# Side-chain edits in a minibinder for a bacterial tRNA methyltransferase

The target is a putative bacterial tRNA (cytidine(34)-2'-O)-methyltransferase.

Target sequence: MALHVALVEPQIPPNTGNIARLCAATGTPLHLVEPLGFSLDAPEVKRAGLDYWDAVDLWMHRDWHAFRDVVSRDRCLYFSAHAERSFWTAPYHDRAVLVFGNESDGLPDRIREKHADRLYRIPMLDTVRSLNLATAVGIVLYEALRQQGWGDGPPPHR

Starting binder sequence: MTERERIEAEERELAENVVGAFRRFRAAEARLEEVKADGRSTPEEVRMAQSNVAFHFSRYLAAIARLEAVRRRL

The two are predicted to dock like this:
């Protein structure tokens, strides 16, 4: 079963491009929940993602409601620097969708508040307030893949 | 660079965007067929794949419209 990644209203083209490359490299479907802070056709998005957009399993949603109409509550795990529970303890199950907020505001307040019982953070020292979005996605995705049995070595060829 | 040269450069970029949008639309179509063929797919998963095809098609049509608008200026 493939893990999915979802970005809610991403704002910074290089981050989304780098995440798309990561998702292509791991066979991870990528969901983008509009509005985006950029056009997918913008030169900076093309540079960041190079031509990997053709290799990524890309899913587009007009808004959060449209996303939730087709992705059940039980699949979603949410990641935020403001969460109390550590991402180490998240239940990375077979059909999990790893949900991340945007660079400016994180997850919208209503999403974060409604789903507080499924909200997790990457532990970090108080010297920084948050990690770069692409960095956070990479960290969480690979911990989830590890718990799903990708093993200690390179992933199998797909 | 003249105004015409600027418009011609924009036309070339938009033409490439049409090609990319078409490829993403065709990829979404192929994925829908895979989801439909998988006997374990839920009705919700099929609806998500159908919605994704429609979304990519609308983006493709928008890319064509932008290209046509620039071409009218040439």
């Amino acid at each position: 079963m493939a893990l999915h990644v979802a970005l809610v209203e991403p704002q910074i083209p290089p981050n989304t491009g780098n995440i798309a490359r990561l998702c292509a490299a791991t066979g991870t479907p990528l969901h983008l929940v509009e509005p985006l802070g950029f056009s997918l056709d913008a030169p900076e998005v093309k540079r960041a993602g190079l031509d990997y957009w053709d290799a990524v399993d890309l899913w587009m949603h007009r808004d959060w409601h449209a996303f939730r109409d087709v992705v059940s509550r039980d699949r979603c795990l949410y990641f935020s620097a403001h969460a109390e529970r550590s991402f180490w303890t998240a239940p990375y199950h077979d059909r999990a969708v790893l949900v991340f907020g945007n660079e400016s505001d994180g997850l919208p307040d209503r999403i974060r508040e409604k789903h507080a019982d499924r909200l997790y953070r990457i532990p970090m020292l108080d010297t920084v307030r948050s990690l770069n979005l692409a960095t956070a996605v990479g960290i969480v995705l690979y911990e989830a893949l590890r718990q799903q049995g990708w093993g200690d070595g390179p992933p199998p060829h797909r | 660079m003249t105004e015409r040269e600027r418009i011609e450069a924009e036309e070339r970029e938009l033409a490439e965007n049409v090609v990319g949008a078409f490829r993403r639309f065709r990829a979404a179509e192929a994925r829908l067929e895979e989801v439909k063929a998988d006997g374990r797919s839920t009705p919700e998963e099929v609806r998500m794949a159908q919605s994704n095809v429609a979304f990519h098609f609308s983006r493709y049509l928008a890319a064509i419209a932008r290209l046509e608008a620039v071409r009218r200026r040439l």

All structures and binding effects here are computed estimates that only experiments could confirm.

## 1. R31E

Q: In the starting design, the first reference, binder R31 on helix 1 forms a salt bridge with target D57 and rests against target W59. Which label fits the predicted effect of R31E: beneficial, detrimental, or neutral?

A: Detrimental. The candidate cannot be placed reliably on the target and is set aside. Glutamate probably turns the attraction to D57 into repulsion.

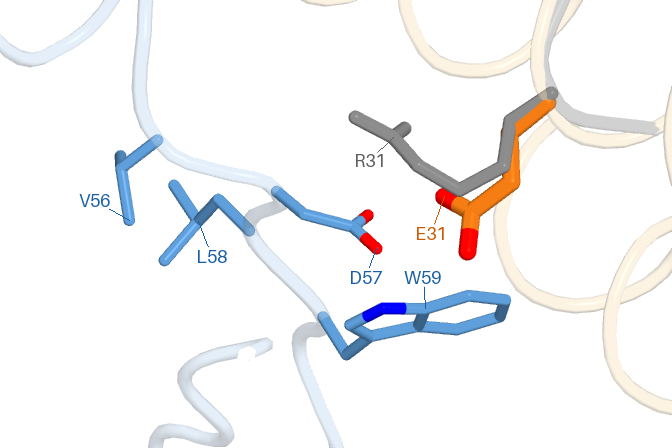
R31E laid onto the reference pose, with the old side chain gray, the new one orange, and target V56, D57, L58 and W59 blue. In every panel, a dashed line is a polar contact in that particular model; the description keeps to bonds found in a majority of the models.

## 2. A27K

Q: Binder A27, on helix 1, has no consistent target contact. If you try A27K, what outcome for binding do you anticipate?

A: A predicted improvement, and this candidate becomes the reference. K27 only grazes target W53 and D54, but the pose shifts: binder E44 gains a salt bridge with target R95, and binder F55 meets target H61. The benefit may come from positive charge near the acidic D54, from the new seating, or both.

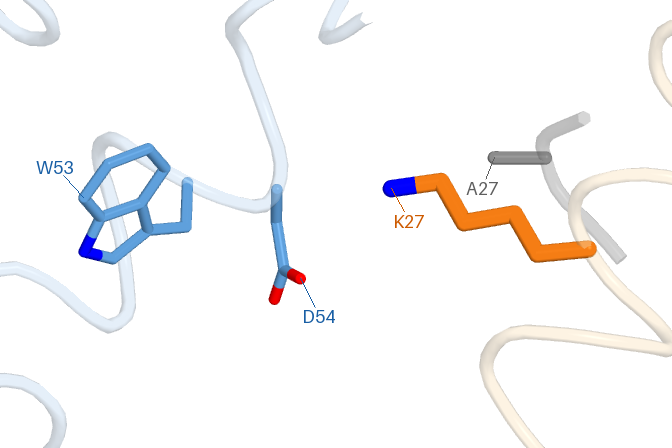
A27K beside target W53 and D54.

## 3. F55Y

Q: Binder F55, on helix 2, lies against target E34, M60, H61 and R62. Does the F55Y variant hold on to the target more tightly?

A: Seemingly not; its modelled grip stays similar, and F55 is kept. Tyrosine hydrogen-bonds to E34 and still meets E34 and M60, but no longer H61 or R62. The gain and loss may cancel.

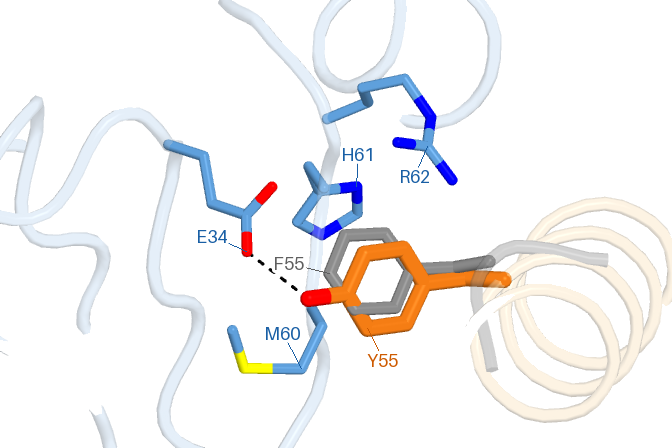
F55Y with target E34, M60, H61 and R62.

## 4. E44V

Q: Binder E44, on helix 2, touches target V70, hydrogen-bonds to the target S72 backbone, and forms salt bridges with target R75 and R95. Is E44V predicted to be beneficial, detrimental, or neutral?

A: Strongly detrimental, so E44 stays. No dependable bound arrangement emerges. Valine is short, branches close to the backbone and is a poor helix former, so it may fail to reach this patch or may unsettle the helix.

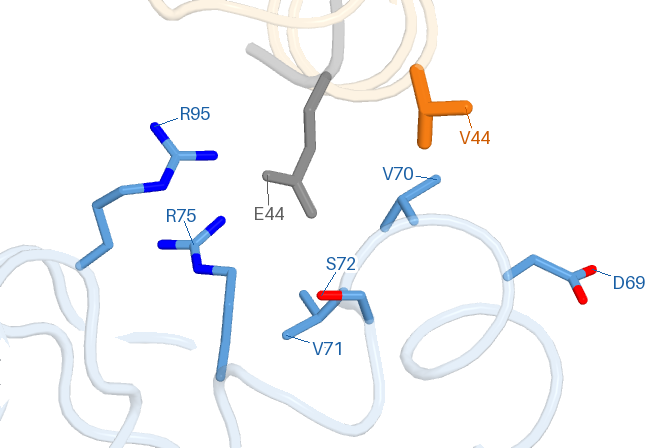
E44V near target V70, S72, R75 and R95.

## 5. K27Y

Q: Binder K27 lightly brushes target W53 and D54 from helix 1. What do you anticipate for binding with K27Y?

A: A computed decline, and lysine remains. Tyrosine makes only glancing contact with target D57. Such faint contacts explain little, though losing a positive charge beside an acidic stretch of the target is a plausible cost.

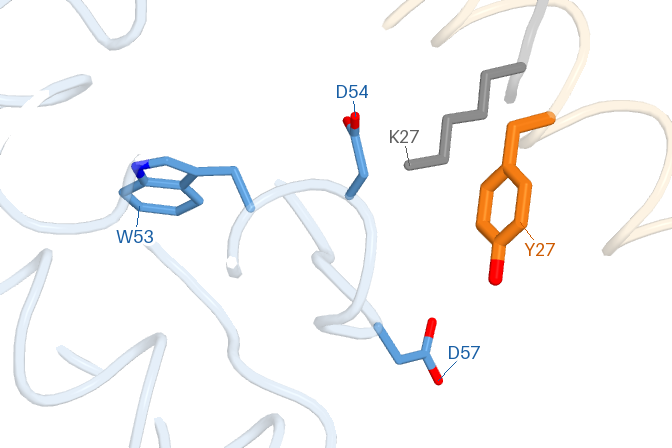
K27Y with target W53, D54 and D57.

## 6. M48Q

Q: Binder M48, on helix 2, nestles among target H31, W59 and V70. Does the M48Q variant hold the target more tightly?

A: Seemingly not; its predicted grip loosens, and the edit is dropped. Glutamine still meets W59 and V70 but loses H31. Although it is similar to methionine in size, its polar amide probably suits this largely nonpolar patch less well.

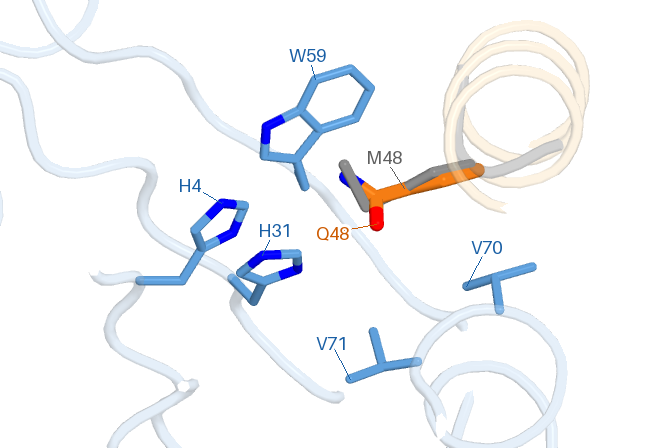
M48Q among target H4, H31, W59, V70 and V71.

## 7. E45D

Q: In the reference, binder E45 on helix 2 leans on target M1. Choose one label for the computed effect of E45D: beneficial, detrimental, or neutral.

A: Beneficial, so the reference becomes A27K/E45D. D45 forms a salt bridge with target R95, and binder E44 gains contact with target V71. Since the charge is unchanged, the shorter side chain presumably positions its carboxylate better.

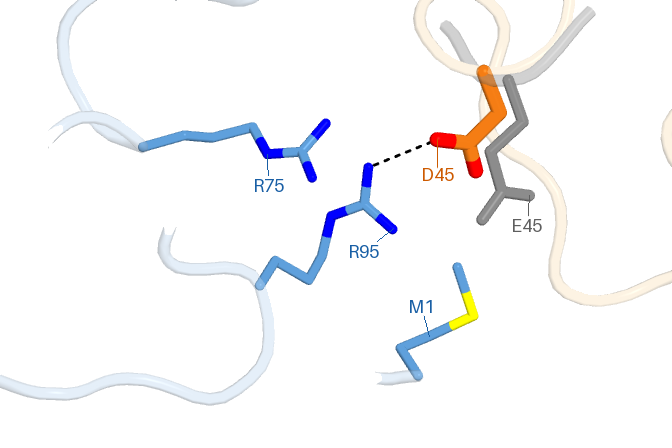
E45D with target M1, R75 and R95.

## 8. D45F

Q: Binder D45 now pairs with target R95. If you try D45F, what happens to binding?

A: A decline is predicted, and D45 is retained. Phenylalanine settles against target W59, but the salt bridge is gone. The new aromatic contact apparently does not repay the loss of the charge pair.

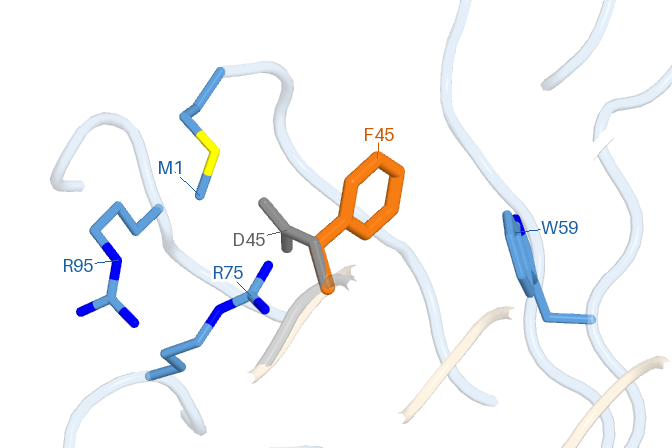
D45F with target M1, W59, R75 and R95.

## 9. F55Y

Q: With E45D in place, binder F55 still contacts target E34, M60, H61 and R62. Does F55Y tighten the hold in this background?

A: Seemingly not; the computed grip is much the same, and the reference stands. Y55 hydrogen-bonds to E34 and lies against E34, M60 and R62, while binder R59 loses its salt bridge with E34. The target glutamate may simply be exchanging partners.

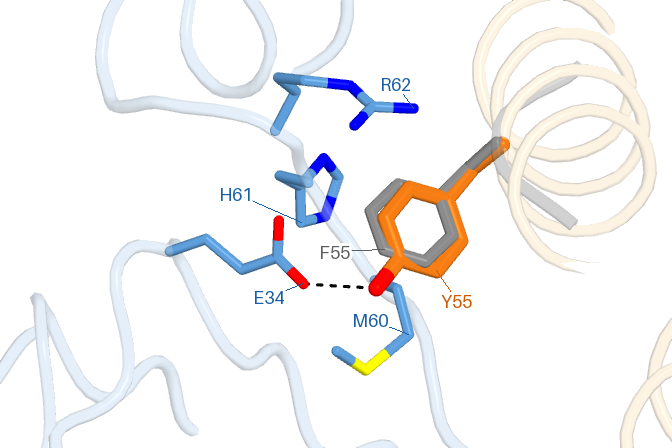
F55Y beside target E34, M60, H61 and R62.

## 10. R59A

Q: Binder R59, on helix 2, forms a salt bridge with target E34 and sits near the like-charged target R62. Is R59A expected to be beneficial, detrimental, or neutral?

A: Neutral, and it is not carried forward. Alanine makes no lasting contact. Elsewhere, binder R31 settles against target D57 and binder N52 hydrogen-bonds to the target L58 backbone. Removing an attraction together with a repulsion plausibly leaves little net change.

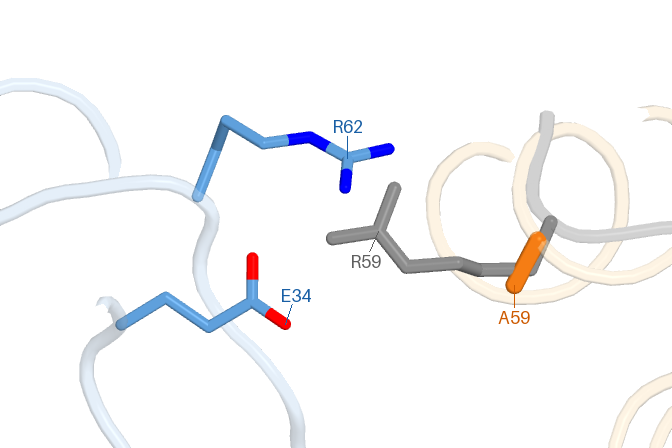
R59A with target E34 and R62.

## 11. R40Y

Q: Binder R40, in the loop between the helices, just skims target M1. What outcome do you anticipate from R40Y?

A: Essentially no change in predicted binding, so R40 stays. Tyrosine only brushes target R158, and binder T42 gains a hydrogen bond to target R95. Position 40 seems too peripheral for either side chain to matter much.

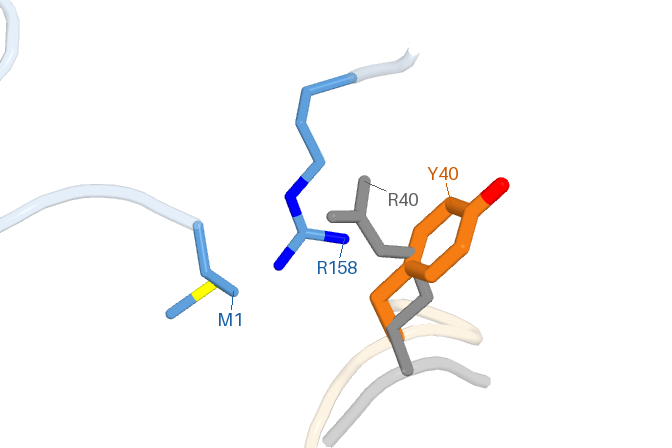
R40Y near target M1 and R158.

## 12. D45M

Q: Binder D45 holds its salt bridge with target R95. Does the D45M variant grip the target more tightly?

A: Seemingly not; its modelled hold loosens, and aspartate remains. Methionine finds no stable partner and binder E44 loses target V71, although binder R31 gains a hydrogen bond to the target L58 backbone. As with phenylalanine, the likely cost is the missing negative charge.

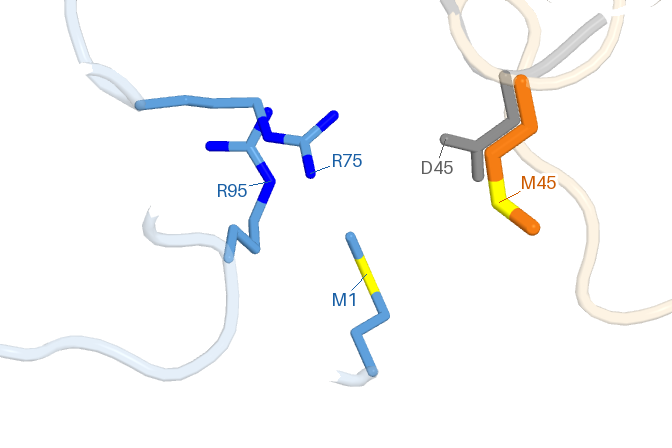
D45M with target M1, R75 and R95.

## 13. A49V

Q: Binder A49, on helix 2, sits against target W59. Choose a label for the predicted effect of A49V: beneficial, detrimental, or neutral.

A: Strongly detrimental, so alanine is kept. Valine still touches W59, but binder R31 loses that tryptophan, binder E44 loses target V71, and binder M48 loses target H31. The extra bulk probably acts as a wedge at a close-fitting spot.

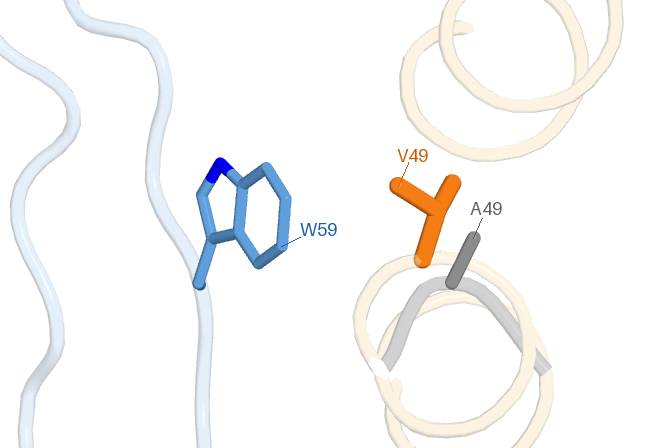
A49V against target W59.

## 14. E44W

Q: Binder E44 now contacts target V70 and V71, hydrogen-bonds to the target S72 backbone, and pairs with target R75. If you try E44W, what do you anticipate?

A: Essentially no computed change, and the reference keeps E44. Tryptophan gives up the hydrogen bond and salt bridge but spreads across V70, V71 and S72. Broad surface contact seems able to stand in for the polar interactions.

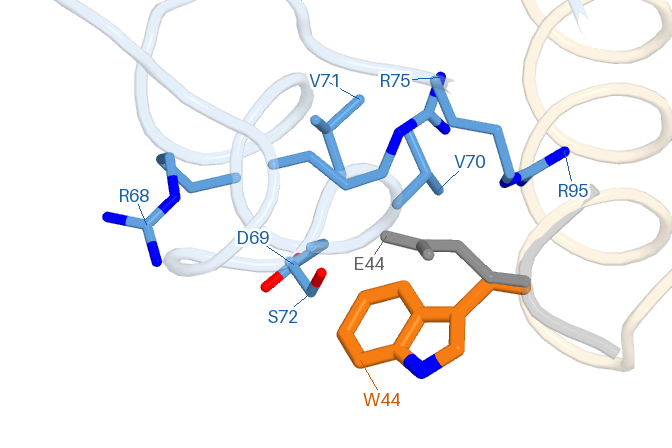
E44W with target V70, V71, S72, R75 and R95.

## 15. E44V

Q: Binder E44 engages target V70, V71, S72 and R75, with binder D45 alongside. Does E44V give a tighter hold in this setting?

A: Seemingly not; the predicted grip loosens greatly, and the edit is rejected. Valine scarcely reaches V70. Binder R31 gains contact with target D57, binder N52 bonds to the target L58 backbone, and binder R59 is no longer close to target R62, yet these changes do not compensate. Because tryptophan is tolerated, valine's short reach or branched shape is a likelier cause than lost charge alone.

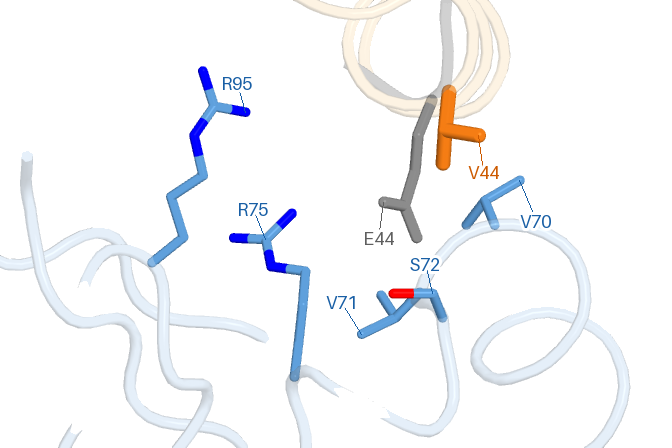
E44V beside target V70, V71, S72, R75 and R95.

## 16. N52I

Q: Binder N52, on helix 2, rests on target W59 and hydrogen-bonds to the target M60 backbone. Is the modelled effect of N52I beneficial, detrimental, or neutral?

A: Strongly detrimental, and N52 stays. The candidate has no trustworthy placement on the target. Isoleucine's side chain cannot hydrogen-bond, so it would probably cover a polar backbone group without satisfying it, and its branching may also crowd W59.

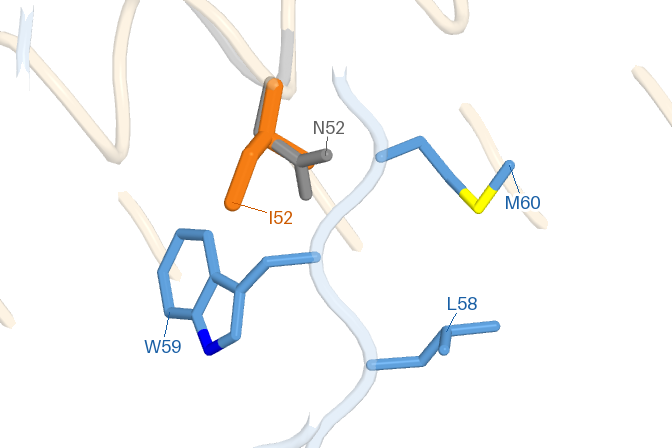
N52I laid onto the reference pose, with target L58, W59 and M60.

## 17. R31E

Q: In the A27K/E45D reference, binder R31 still pairs with target D57 and lies on target W59. What outcome do you anticipate from R31E here?

A: A large predicted decline, so arginine is retained. Again the bound arrangement is uncertain. Charge reversal fares badly in both backgrounds, consistent with repulsion from D57 and the loss of arginine's contact with the tryptophan.

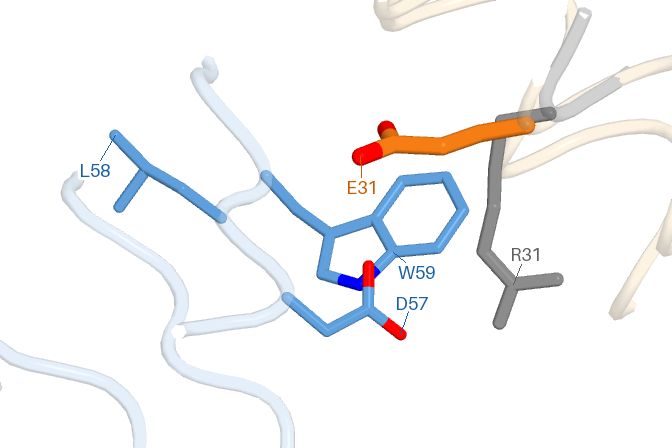
R31E with target D57, L58 and W59.

## 18. H56M

Q: Binder H56, on helix 2, makes only marginal contact with target M60. Does the H56M variant hold on more tightly?

A: Seemingly yes; its predicted grip strengthens, and it becomes the reference. Methionine fits against target L58 and M60. Binder R31 also settles against target D57, binder D45 adds a salt bridge with target R75, and binder N52 bonds to the target L58 backbone. A flexible nonpolar chain likely matches this hydrophobic patch better than histidine does.

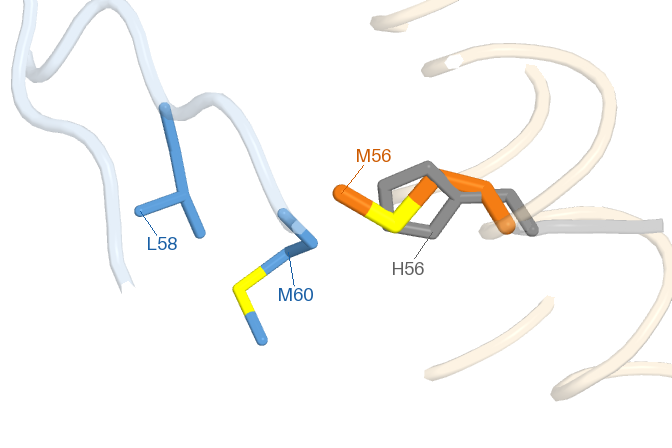
H56M against target L58 and M60.

## The resulting design

The best design overall is A27K/E45D/H56M. It is predicted to bind far better than the start, and its interface is modelled with confidence.

Final binder sequence: MTERERIEAEERELAENVVGAFRRFRKAEARLEEVKADGRSTPEDVRMAQSNVAFMFSRYLAAIARLEAVRRRL

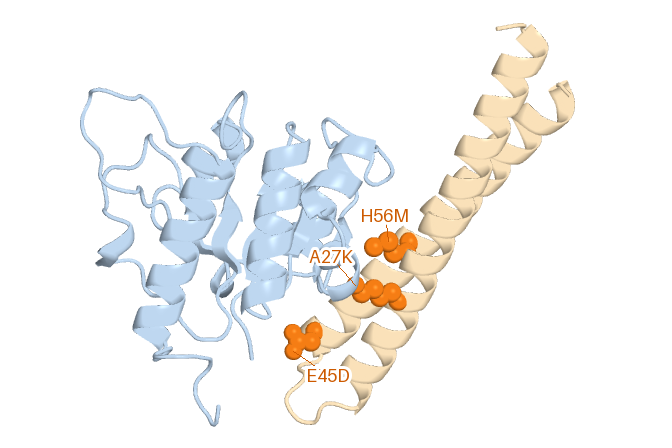
The whole final complex, with the target pale blue, the binder pale orange, and the A27K/E45D/H56M side chains as orange spheres.

## What this target wants from a binder

The predictions favor a close fit around target W59. On the binder, that means nonpolar methionine at 48, a small alanine at 49, asparagine at 52 to hydrogen-bond with the target L58 and M60 backbone, and arginine at 31 to pair with target D57. Methionine at binder 56 extends the nonpolar contact, and either phenylalanine or tyrosine serves at 55.

Around this core, the predictions favor complementary charge. Lysine at binder 27 faces an acidic stretch and, in the final model, hydrogen-bonds to the backbone of target W53, D54 and V56. Aspartate at binder 45 pairs with target R75 and R95. Binder 44 appears to need enough reach to meet target V70 through S72, which glutamate and tryptophan both supply. Binder positions 40 and 59 tolerate the edits tried.

The predicted liabilities to avoid in the binder are negative charge at 31, valine at 44 or 49, isoleucine at 52, nonpolar side chains at 45, glutamine at 48, and tyrosine in place of lysine at 27.